# Shaping a minibinder for the acetolactate synthase small subunit

A phenylalanine at the end of a helix is the only aromatic residue in this site on the acetolactate synthase small subunit from Bacillota. It belongs to a hydrophobic patch bordered by glutamates and lysines, which a 66-residue minibinder meets with two helices and a loop.

Target sequence: MTIATVSDDETFEQIKKQLNRMIEVIKVIDFTDVFVRMKEILYIKVFNCSRADKAELFQIAETFKAKVIDYGKDSLLLEFVQTAIKNDAVVKLIKEEFHRIEVVRGGSVGIESISMMER

Starting binder: MSEAEKKRREAELKGLAELKASIRAAMKAKSEEEKREIMREHNRKAEKLARENPGYPGFYVDDPDQ

Here is the predicted structure of the unmutated complex.
């Protein structure tokens, strides 16, 4: 999924500024021979949560270092910032365990690592 | 379905089952240290499964010590 639609002039200018900063950094970095950190933002909203469902979802968030960023009486909204592969695993787990969910994913962004870390 | 696809699907099912078990074990843990050990053990199992099944990336969790 590319950049979301532009809804007004101020929002478009803010998106454009952020993209220009990202483009400038990428121009300086050659990714062909380096270790790259890649992350993707994933939002999952789960509906019709029992008390037990919420307890499990809080554990899932802790397990993946995700954030519970919003909630209602019977619902939770989780934010994951992980690799696409790890986010795929999270989506599969939650789809199998919970009935009524909403999933929104953004595209990945990447930057060269400072250290030579193993995957 | 091909033999390769069948094996990959079986690895995914096993990996998901291991992940679910680890999540539920962590919910029952009596200390934060026990939770960390459960997650370290899970990642060891996920690595073994990934090594045994080329093309399957593994269902890793974040380890507080990594």
């Amino acid at each position: 999924m590319t950049i979301a639609t532009v809804s007004d002039d101020e929002t478009f200018e803010q998106i454009k500024k952020q993209l220009n900063r990202m483009i400038e950094v990428i121009k300086v970095i050659d990714f062909t021979d380096v270790f790259v950190r890649m992350k993707e933002i994933l939002y999952i909203k789960v509906f019709n949560c029992s008390r037990a469902d919420k307890a499990e979802l809080f554990q899932i968030a802790e397990t993946f270092k995700a954030k519970v960023i919003d909630y209602g009486k019977d619902s939770l909204l989780l934010e994951f910032v992980q690799t696409a592969i790890k986010n795929d695993a999270v989506v599969k787990l939650i789809k199998e365990e919970f009935h009524r969910i909403e999933v929104v994913r953004g595209g990945s962004v990447g930057i060269e690592s400072i250290s030579m870390m193993e995957r | 379905m091909s033999e390769a696809e069948k094996k990959r699907r079986e690895a995914e099912l096993k990996g998901l089952a291991e992940l679910k078990a680890s999540i539920r074990a962590a919910m029952k843990a009596k200390s934060e240290e026990e939770k960390r050990e459960i997650m370290r053990e899970h990642n060891r199992k996920a690595e073994k499964l990934a090594r045994e099944n080329p093309g399957y990336p593994g269902f890793y969790v974040d380890d507080p010590d990594q």

All structures and outcomes here are computed predictions, and none has been measured in an experiment. Each variant makes one substitution in the binder and is compared with the parent sequence, meaning the best design so far.

## The loop and the second helix

Binder Asp62, in the loop, forms a salt bridge with target Lys86, hydrogen bonds to Gln82, rests against Lys65 and shares a backbone hydrogen bond with Thr63. Does predicted binding survive Asp62 to Gly intact?

No, it weakens, and the variant cannot be placed reliably on the target. Glycine removes the side chain and loosens the backbone, either of which could unsettle the loop. Asp62 stays.

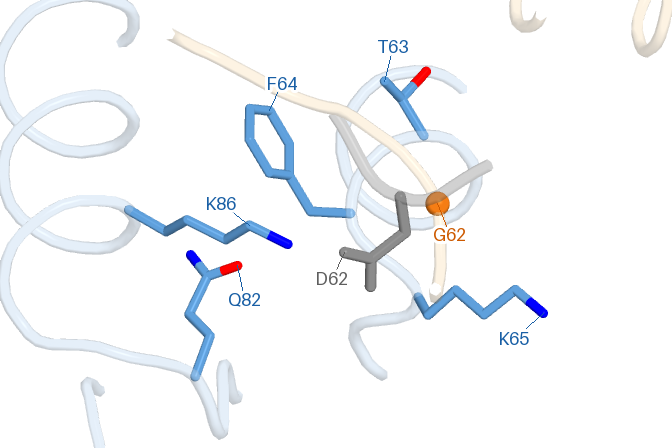
Asp62 to Gly, with the old side chain in gray, the new residue in orange, and target Thr63, Phe64, Lys65, Gln82 and Lys86 in blue. Each close-up shows one of several predicted models, with close polar atoms joined by dashes; some don't hold up in repeat predictions, and the text doesn't count them.

Binder Met39, on the second helix, lies against target Thr63. Does Met39 to Gln raise, lower or preserve predicted binding?

It preserves it. Glutamine only grazes Thr63, and binder Val61 loses contact with target Phe64, so neither contact seems decisive here. The parent sequence keeps methionine.

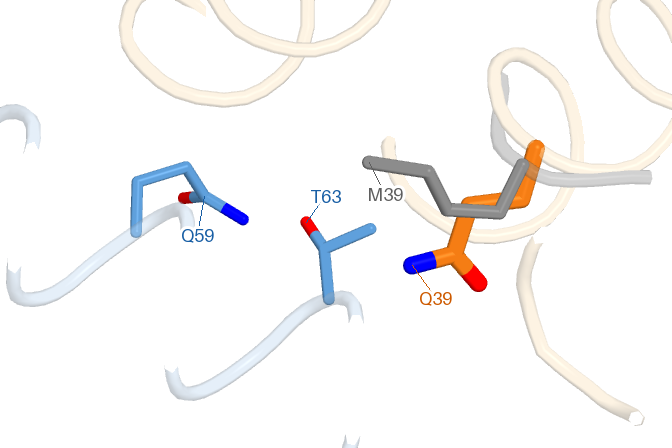
Met39 to Gln, beside target Gln59 and Thr63.

## Around target Gln59 and Thr63

Binder Ala26, on the first helix, touches target Gln59. Does Ala26 to Leu hurt predicted binding?

No, it helps, and this variant becomes the parent sequence. Leucine reaches target Thr63 as well as Gln59, while binder Met39 gives up its Thr63 contact. The longer side chain probably covers more of the target helix in this setting.

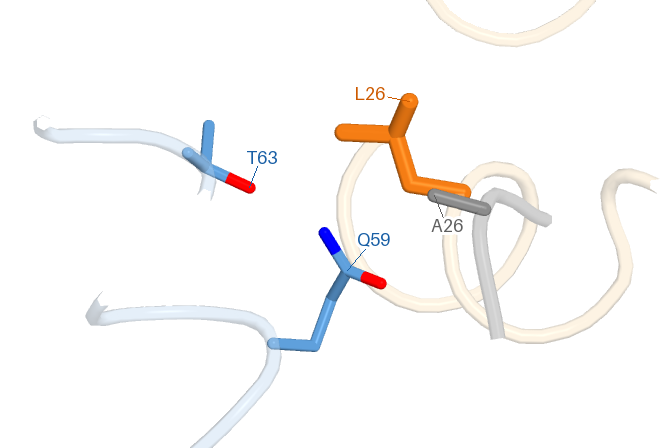
Ala26 to Leu, facing target Gln59 and Thr63.

Binder Leu26 now spans target Gln59 and Thr63. Does modelled binding survive Leu26 to Thr intact?

No, it weakens sharply, and no dependable binding arrangement emerges. Threonine is polar and branches at its beta carbon, next to the backbone, so it may suit this helix less well than leucine or alanine.

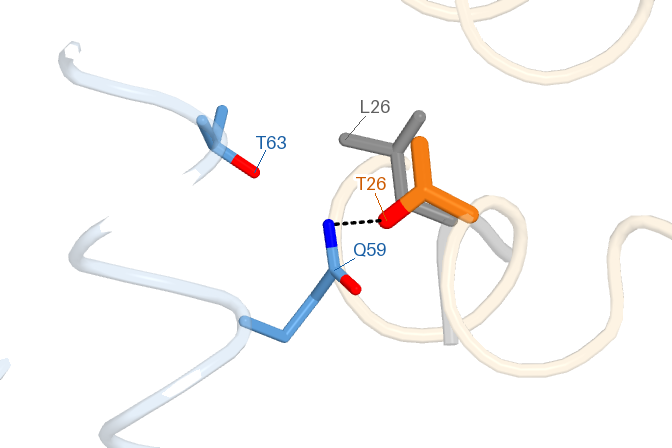
Leu26 to Thr, with target Gln59 and Thr63.

Valine offers a wholly nonpolar replacement for the same leucine against target Gln59 and Thr63. Does Leu26 to Val raise, lower or preserve computed binding?

It lowers it greatly, again leaving the binder's placement uncertain. Valine is shaped like threonine, and the smaller alanine is tolerated, so beta branching is a likelier cause than polarity or size. Leu26 stays.

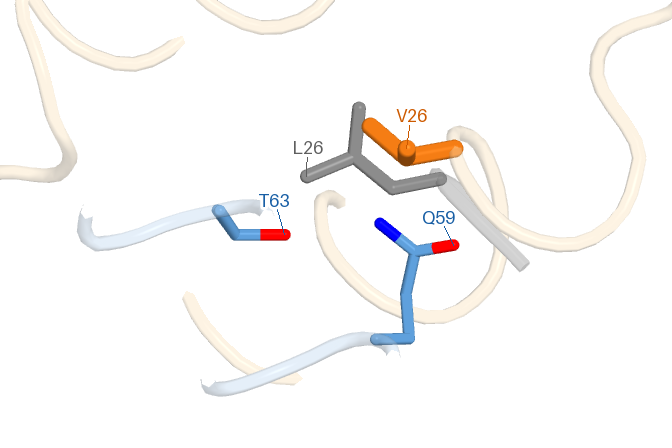
Leu26 to Val, with target Gln59 and Thr63.

In the current parent sequence, binder Asp62 touches target Lys65 and pairs with Lys86. Does the charge reversal Asp62 to Lys hurt predicted binding?

No, it is essentially unchanged. The new lysine lies along target Thr63 and Lys65, hydrogen bonds to the backbone of Glu62 and makes a backbone-to-backbone bond with Thr63. These contacts may offset the lost salt bridge. Aspartate is retained.

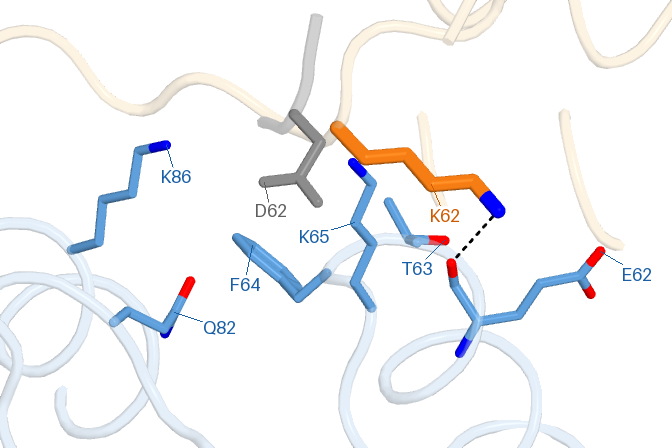
Asp62 to Lys, near target Glu62, Thr63, Lys65 and Lys86.

## The hydrophobic patch and its charged borders

Binder Ile23, on the first helix, sits against target Ile60 and Thr63. Does predicted binding survive Ile23 to Thr intact?

No, it falls steeply, and the complex has no trustworthy geometry. Threonine shortens the side chain and adds a hydroxyl, probably a poor match for the nonpolar surface of target Ile60.

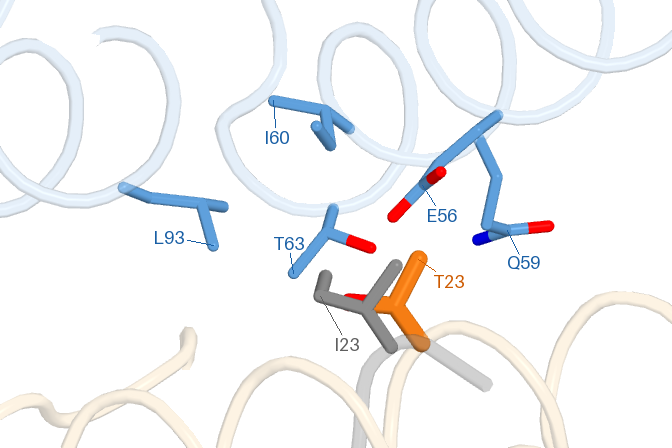
Ile23 to Thr, among target Gln59, Ile60, Thr63 and Leu93.

Leucine has the same atoms as the isoleucine that meets target Ile60 and Thr63. Does Ile23 to Leu raise, lower or preserve modelled binding?

It lowers it. Leucine keeps those neighbors and adds target Leu93, while binder Asp62 gains a backbone hydrogen bond with target Thr63 and a salt bridge with Lys65. The added contacts do not explain the loss, though isoleucine's shape may simply fit better. Ile23 stays.

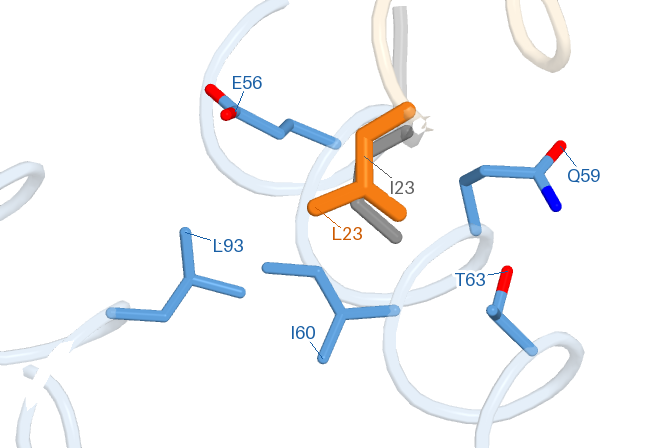
Ile23 to Leu, among target Gln59, Ile60, Thr63 and Leu93.

Binder Lys20 stretches across target Leu93, Glu96 and Glu97, forming a salt bridge with Glu96. Does Lys20 to Asn hurt predicted binding?

Yes, badly, and the variant finds no reliable position. Lysine's hydrocarbon stem and positive tip suit a spot where leucine adjoins glutamates. Short, neutral asparagine presumably replaces neither, and it is also less favorable in a helix.

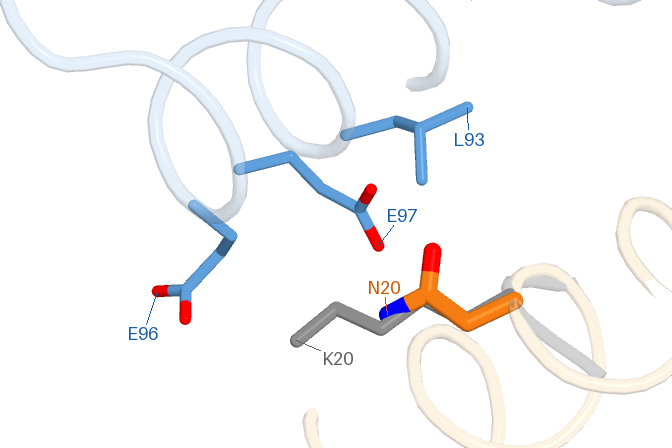
Lys20 to Asn, overlaid on the parent's pose beside target Leu93, Glu96 and Glu97.

At the lysine-bearing border, binder Asp62 still contacts target Lys65 and bridges to Lys86. Does computed binding survive Asp62 to Pro intact?

Yes, and it improves, so Pro62 joins Leu26 in the parent sequence. The salt bridge is gone, but the ring settles against target Thr63 and Phe64. Proline may both supply nonpolar contact and hold the loop in a useful shape, which would fit the loss with flexible glycine.

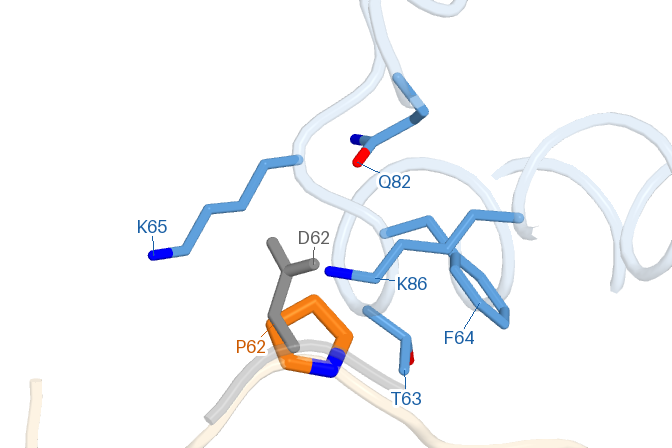
Asp62 to Pro, near target Thr63, Phe64, Lys65 and Lys86.

Binder Arg24 forms salt bridges with target Glu56 and Glu97. Does Arg24 to Lys raise, lower or preserve predicted binding?

It preserves it. Lysine pairs with Glu56 alone, suggesting that the bridge to Glu97 is dispensable while a positive charge remains. The parent sequence keeps arginine.

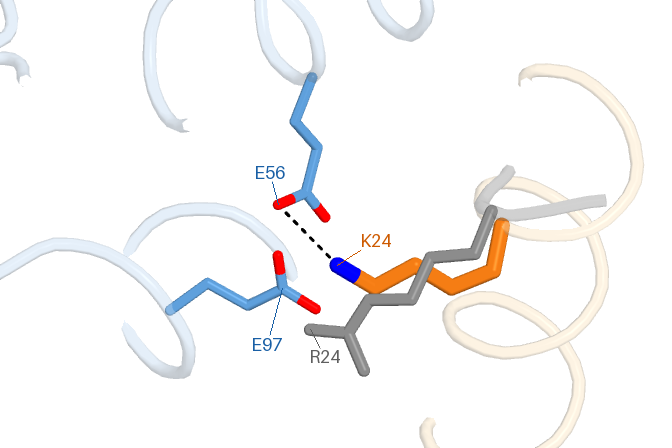
Arg24 to Lys, with target Glu56 and Glu97.

Binder Met27 lies over target Ala55, Glu56 and Gln59. Does Met27 to Arg hurt modelled binding?

Yes, severely. Arginine still touches Glu56 and Gln59 but leaves Ala55, and binder Arg24 loses its salt bridge to target Glu56. Despite the nearby acid, this spot seems to prefer a flexible nonpolar chain, and the added charge may disturb Arg24 one helical turn away.

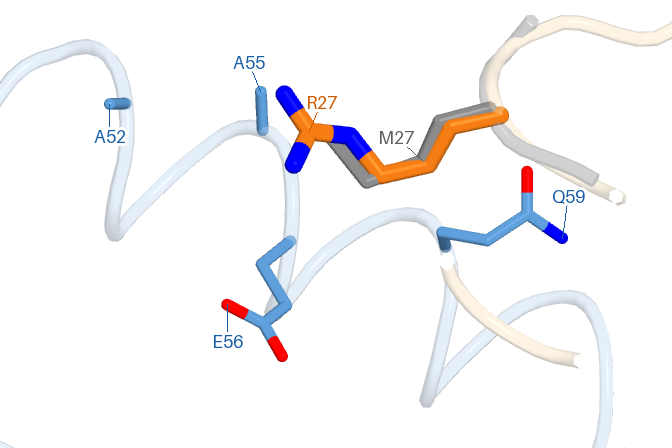
Met27 to Arg, beside target Ala52, Ala55, Glu56 and Gln59.

## Along the first helix and the loop

Binder Glu18, on the first helix, makes no consistent contact with the target. Does predicted binding survive Glu18 to Leu intact?

Yes, and it improves, so Leu18 is carried forward. Leucine has no lasting target contact either, leaving the gain unexplained by the interface. An effect on the binder's own fold is possible.

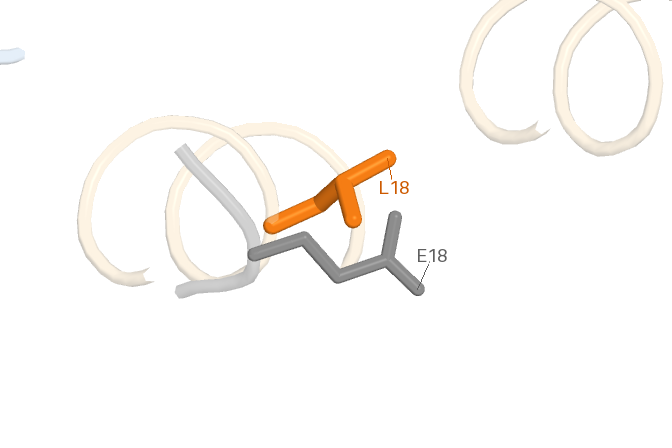
Glu18 to Leu, with no target residue near enough to draw.

In this parent sequence, binder Pro62 rests on target Phe64 and Lys86. Does Pro62 to Leu raise, lower or preserve computed binding?

It lowers it greatly. The binder shifts, and leucine touches only target Thr63. Binder Phe59 leaves target Ala89, and binder Val61 leaves target Thr63 and Phe64. New contacts from binder Tyr60 to target Phe64 and Gln82, and from binder Glu12 to target Lys92, do not compensate. Hydrophobicity alone apparently cannot replace proline's ring.

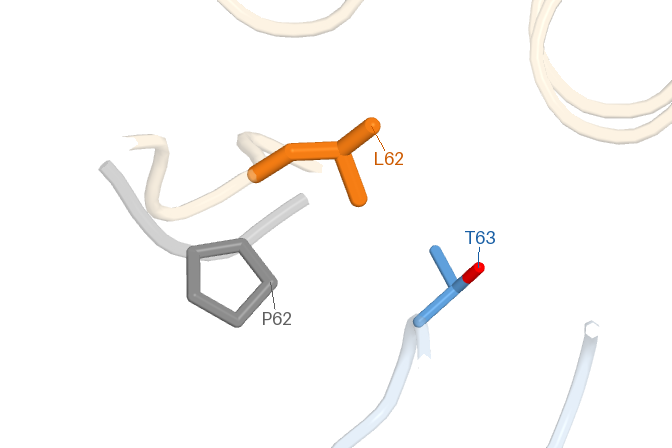
Pro62 to Leu near target Thr63, with the parent binder overlaid on the new pose.

With Leu18 in place, binder Arg24 still bridges target Glu56 and Glu97. Does Arg24 to Lys hurt predicted binding in this background?

No, it is essentially unchanged. Lysine again keeps only the Glu56 salt bridge, supporting the idea that either positive residue serves. Arg24 stays.

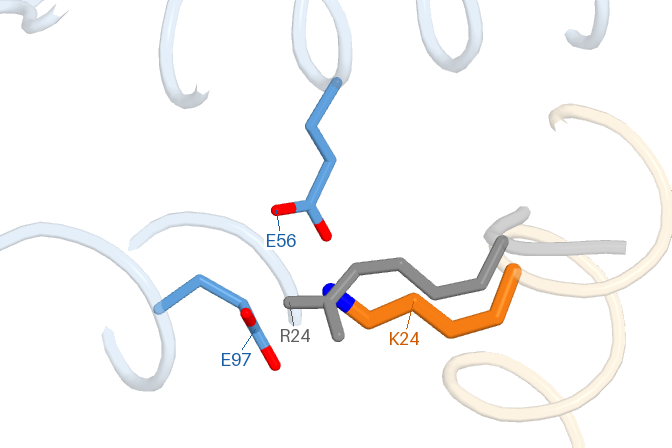
Arg24 to Lys, beside target Glu56 and Glu97.

Binder Leu26 continues to touch target Gln59 and Thr63. Does modelled binding survive Leu26 to Ala, a return to the starting residue?

Yes, and it improves, so Ala26 re-enters the parent sequence. Alanine touches only Gln59, but binder Lys35 gains a hydrogen bond to that glutamine, binder Met39 regains target Thr63, and binder Pro62 reaches target Lys65. The preference has reversed since Pro62 and Leu18 arrived. In their presence, the room that alanine leaves for the second helix may be worth more than leucine's reach.

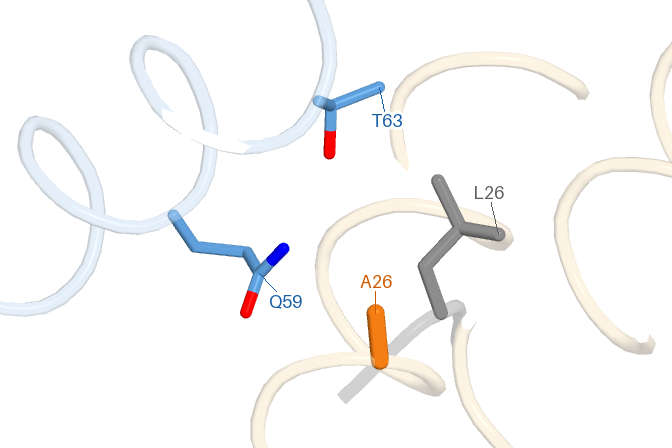
Leu26 to Ala, facing target Gln59 and Thr63.

Next door, binder Met27 still covers target Ala55, Glu56 and Gln59. Does Met27 to Tyr raise, lower or preserve predicted binding?

It lowers it. Tyrosine meets target Gln59 and Glu62, abandoning Ala55 and Glu56. Binder Arg24 loses target Glu97, and binder Ala26 loses target Gln59, although binder Arg9 gains a salt bridge with target Glu96, among other changes. Like arginine, the bulky ring probably cannot sit where methionine does.

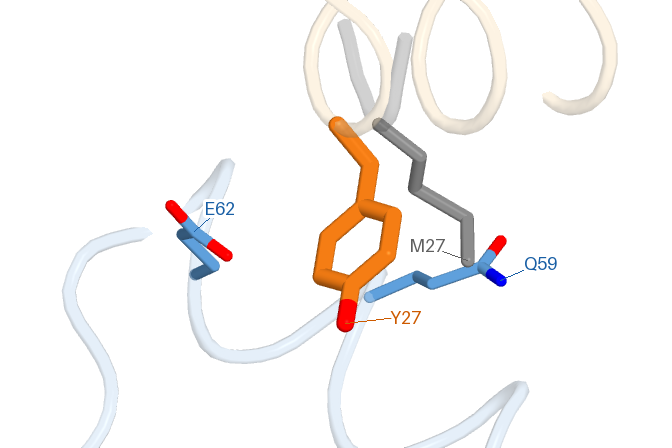
Met27 to Tyr near target Gln59 and Glu62, with the parent binder overlaid on the new pose.

Binder Pro62 now contacts target Phe64, Lys65 and Lys86. Does Pro62 to Lys hurt computed binding?

Yes, greatly, and no well-defined complex is predicted. Lysine roughly matches aspartate in an earlier background, but here it replaces proline. Losing the ring's restraint is a plausible cause, though the changed background may also contribute.

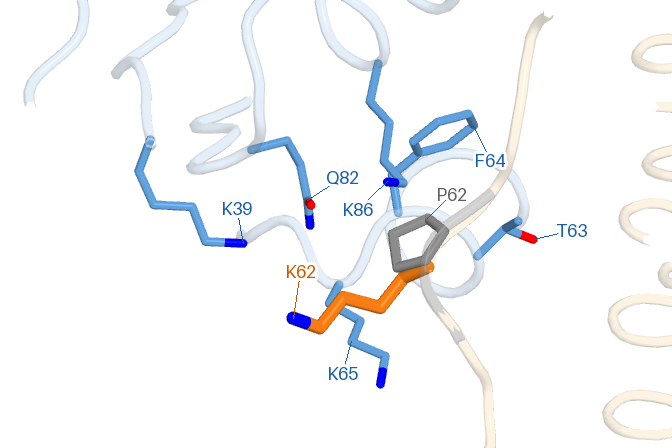
Pro62 to Lys, overlaid on the parent's pose near target Phe64, Lys65 and Lys86.

Binder Glu5, early in the first helix, has no persistent partner on the target. Does predicted binding survive Glu5 to Arg intact?

Yes, it is essentially intact. Arginine finds no steady partner either, so charge here probably matters little. The substitution is not kept.

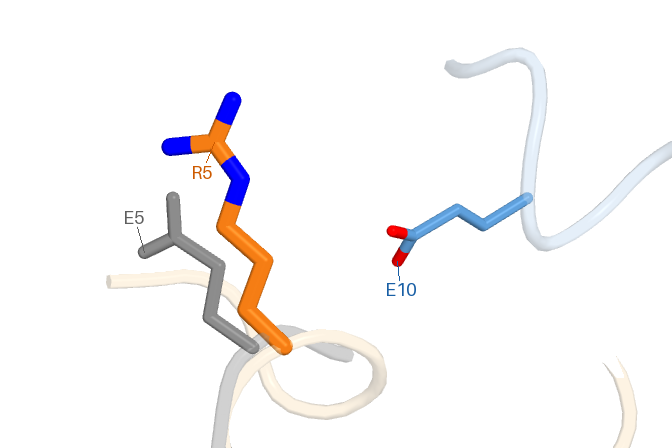
Glu5 to Arg with target Glu10, the parent binder overlaid on the new pose.

## The whole interface

The best design carries Glu18 to Leu and Asp62 to Pro, with position 26 back at alanine. Its predicted binding is far better than that of the starting design, and its interface is modelled with confidence.

Final binder: MSEAEKKRREAELKGLALLKASIRAAMKAKSEEEKREIMREHNRKAEKLARENPGYPGFYVPDPDQ

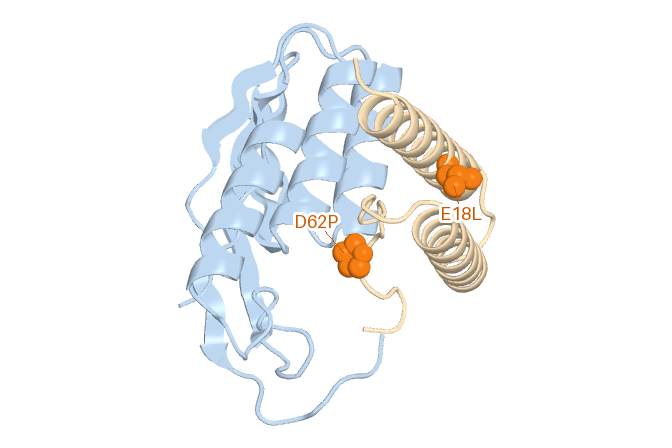
The final complex, with the target in pale blue, the binder in pale orange and the side chains that differ from the start as orange spheres.

The predictions favor a helix that lays nonpolar side chains across target Ile60, Phe64 and Leu93. Binder Leu16 and Leu19 contribute contacts but are untested, while position 23 prefers isoleucine to leucine and especially to threonine. Toward the target's glutamates, they favor lysine over asparagine at binder position 20, either arginine or lysine at 24, and methionine over arginine or tyrosine at 27.

Binder position 26 takes alanine or leucine depending on the rest of the sequence, with alanine preferred in the final setting and beta-branched residues best avoided. In the loop, the predictions favor proline at 62 against target Phe64, and disfavor glycine, leucine or lysine in its place. They also favor leucine at binder position 18, even though it makes no steady contact with the target.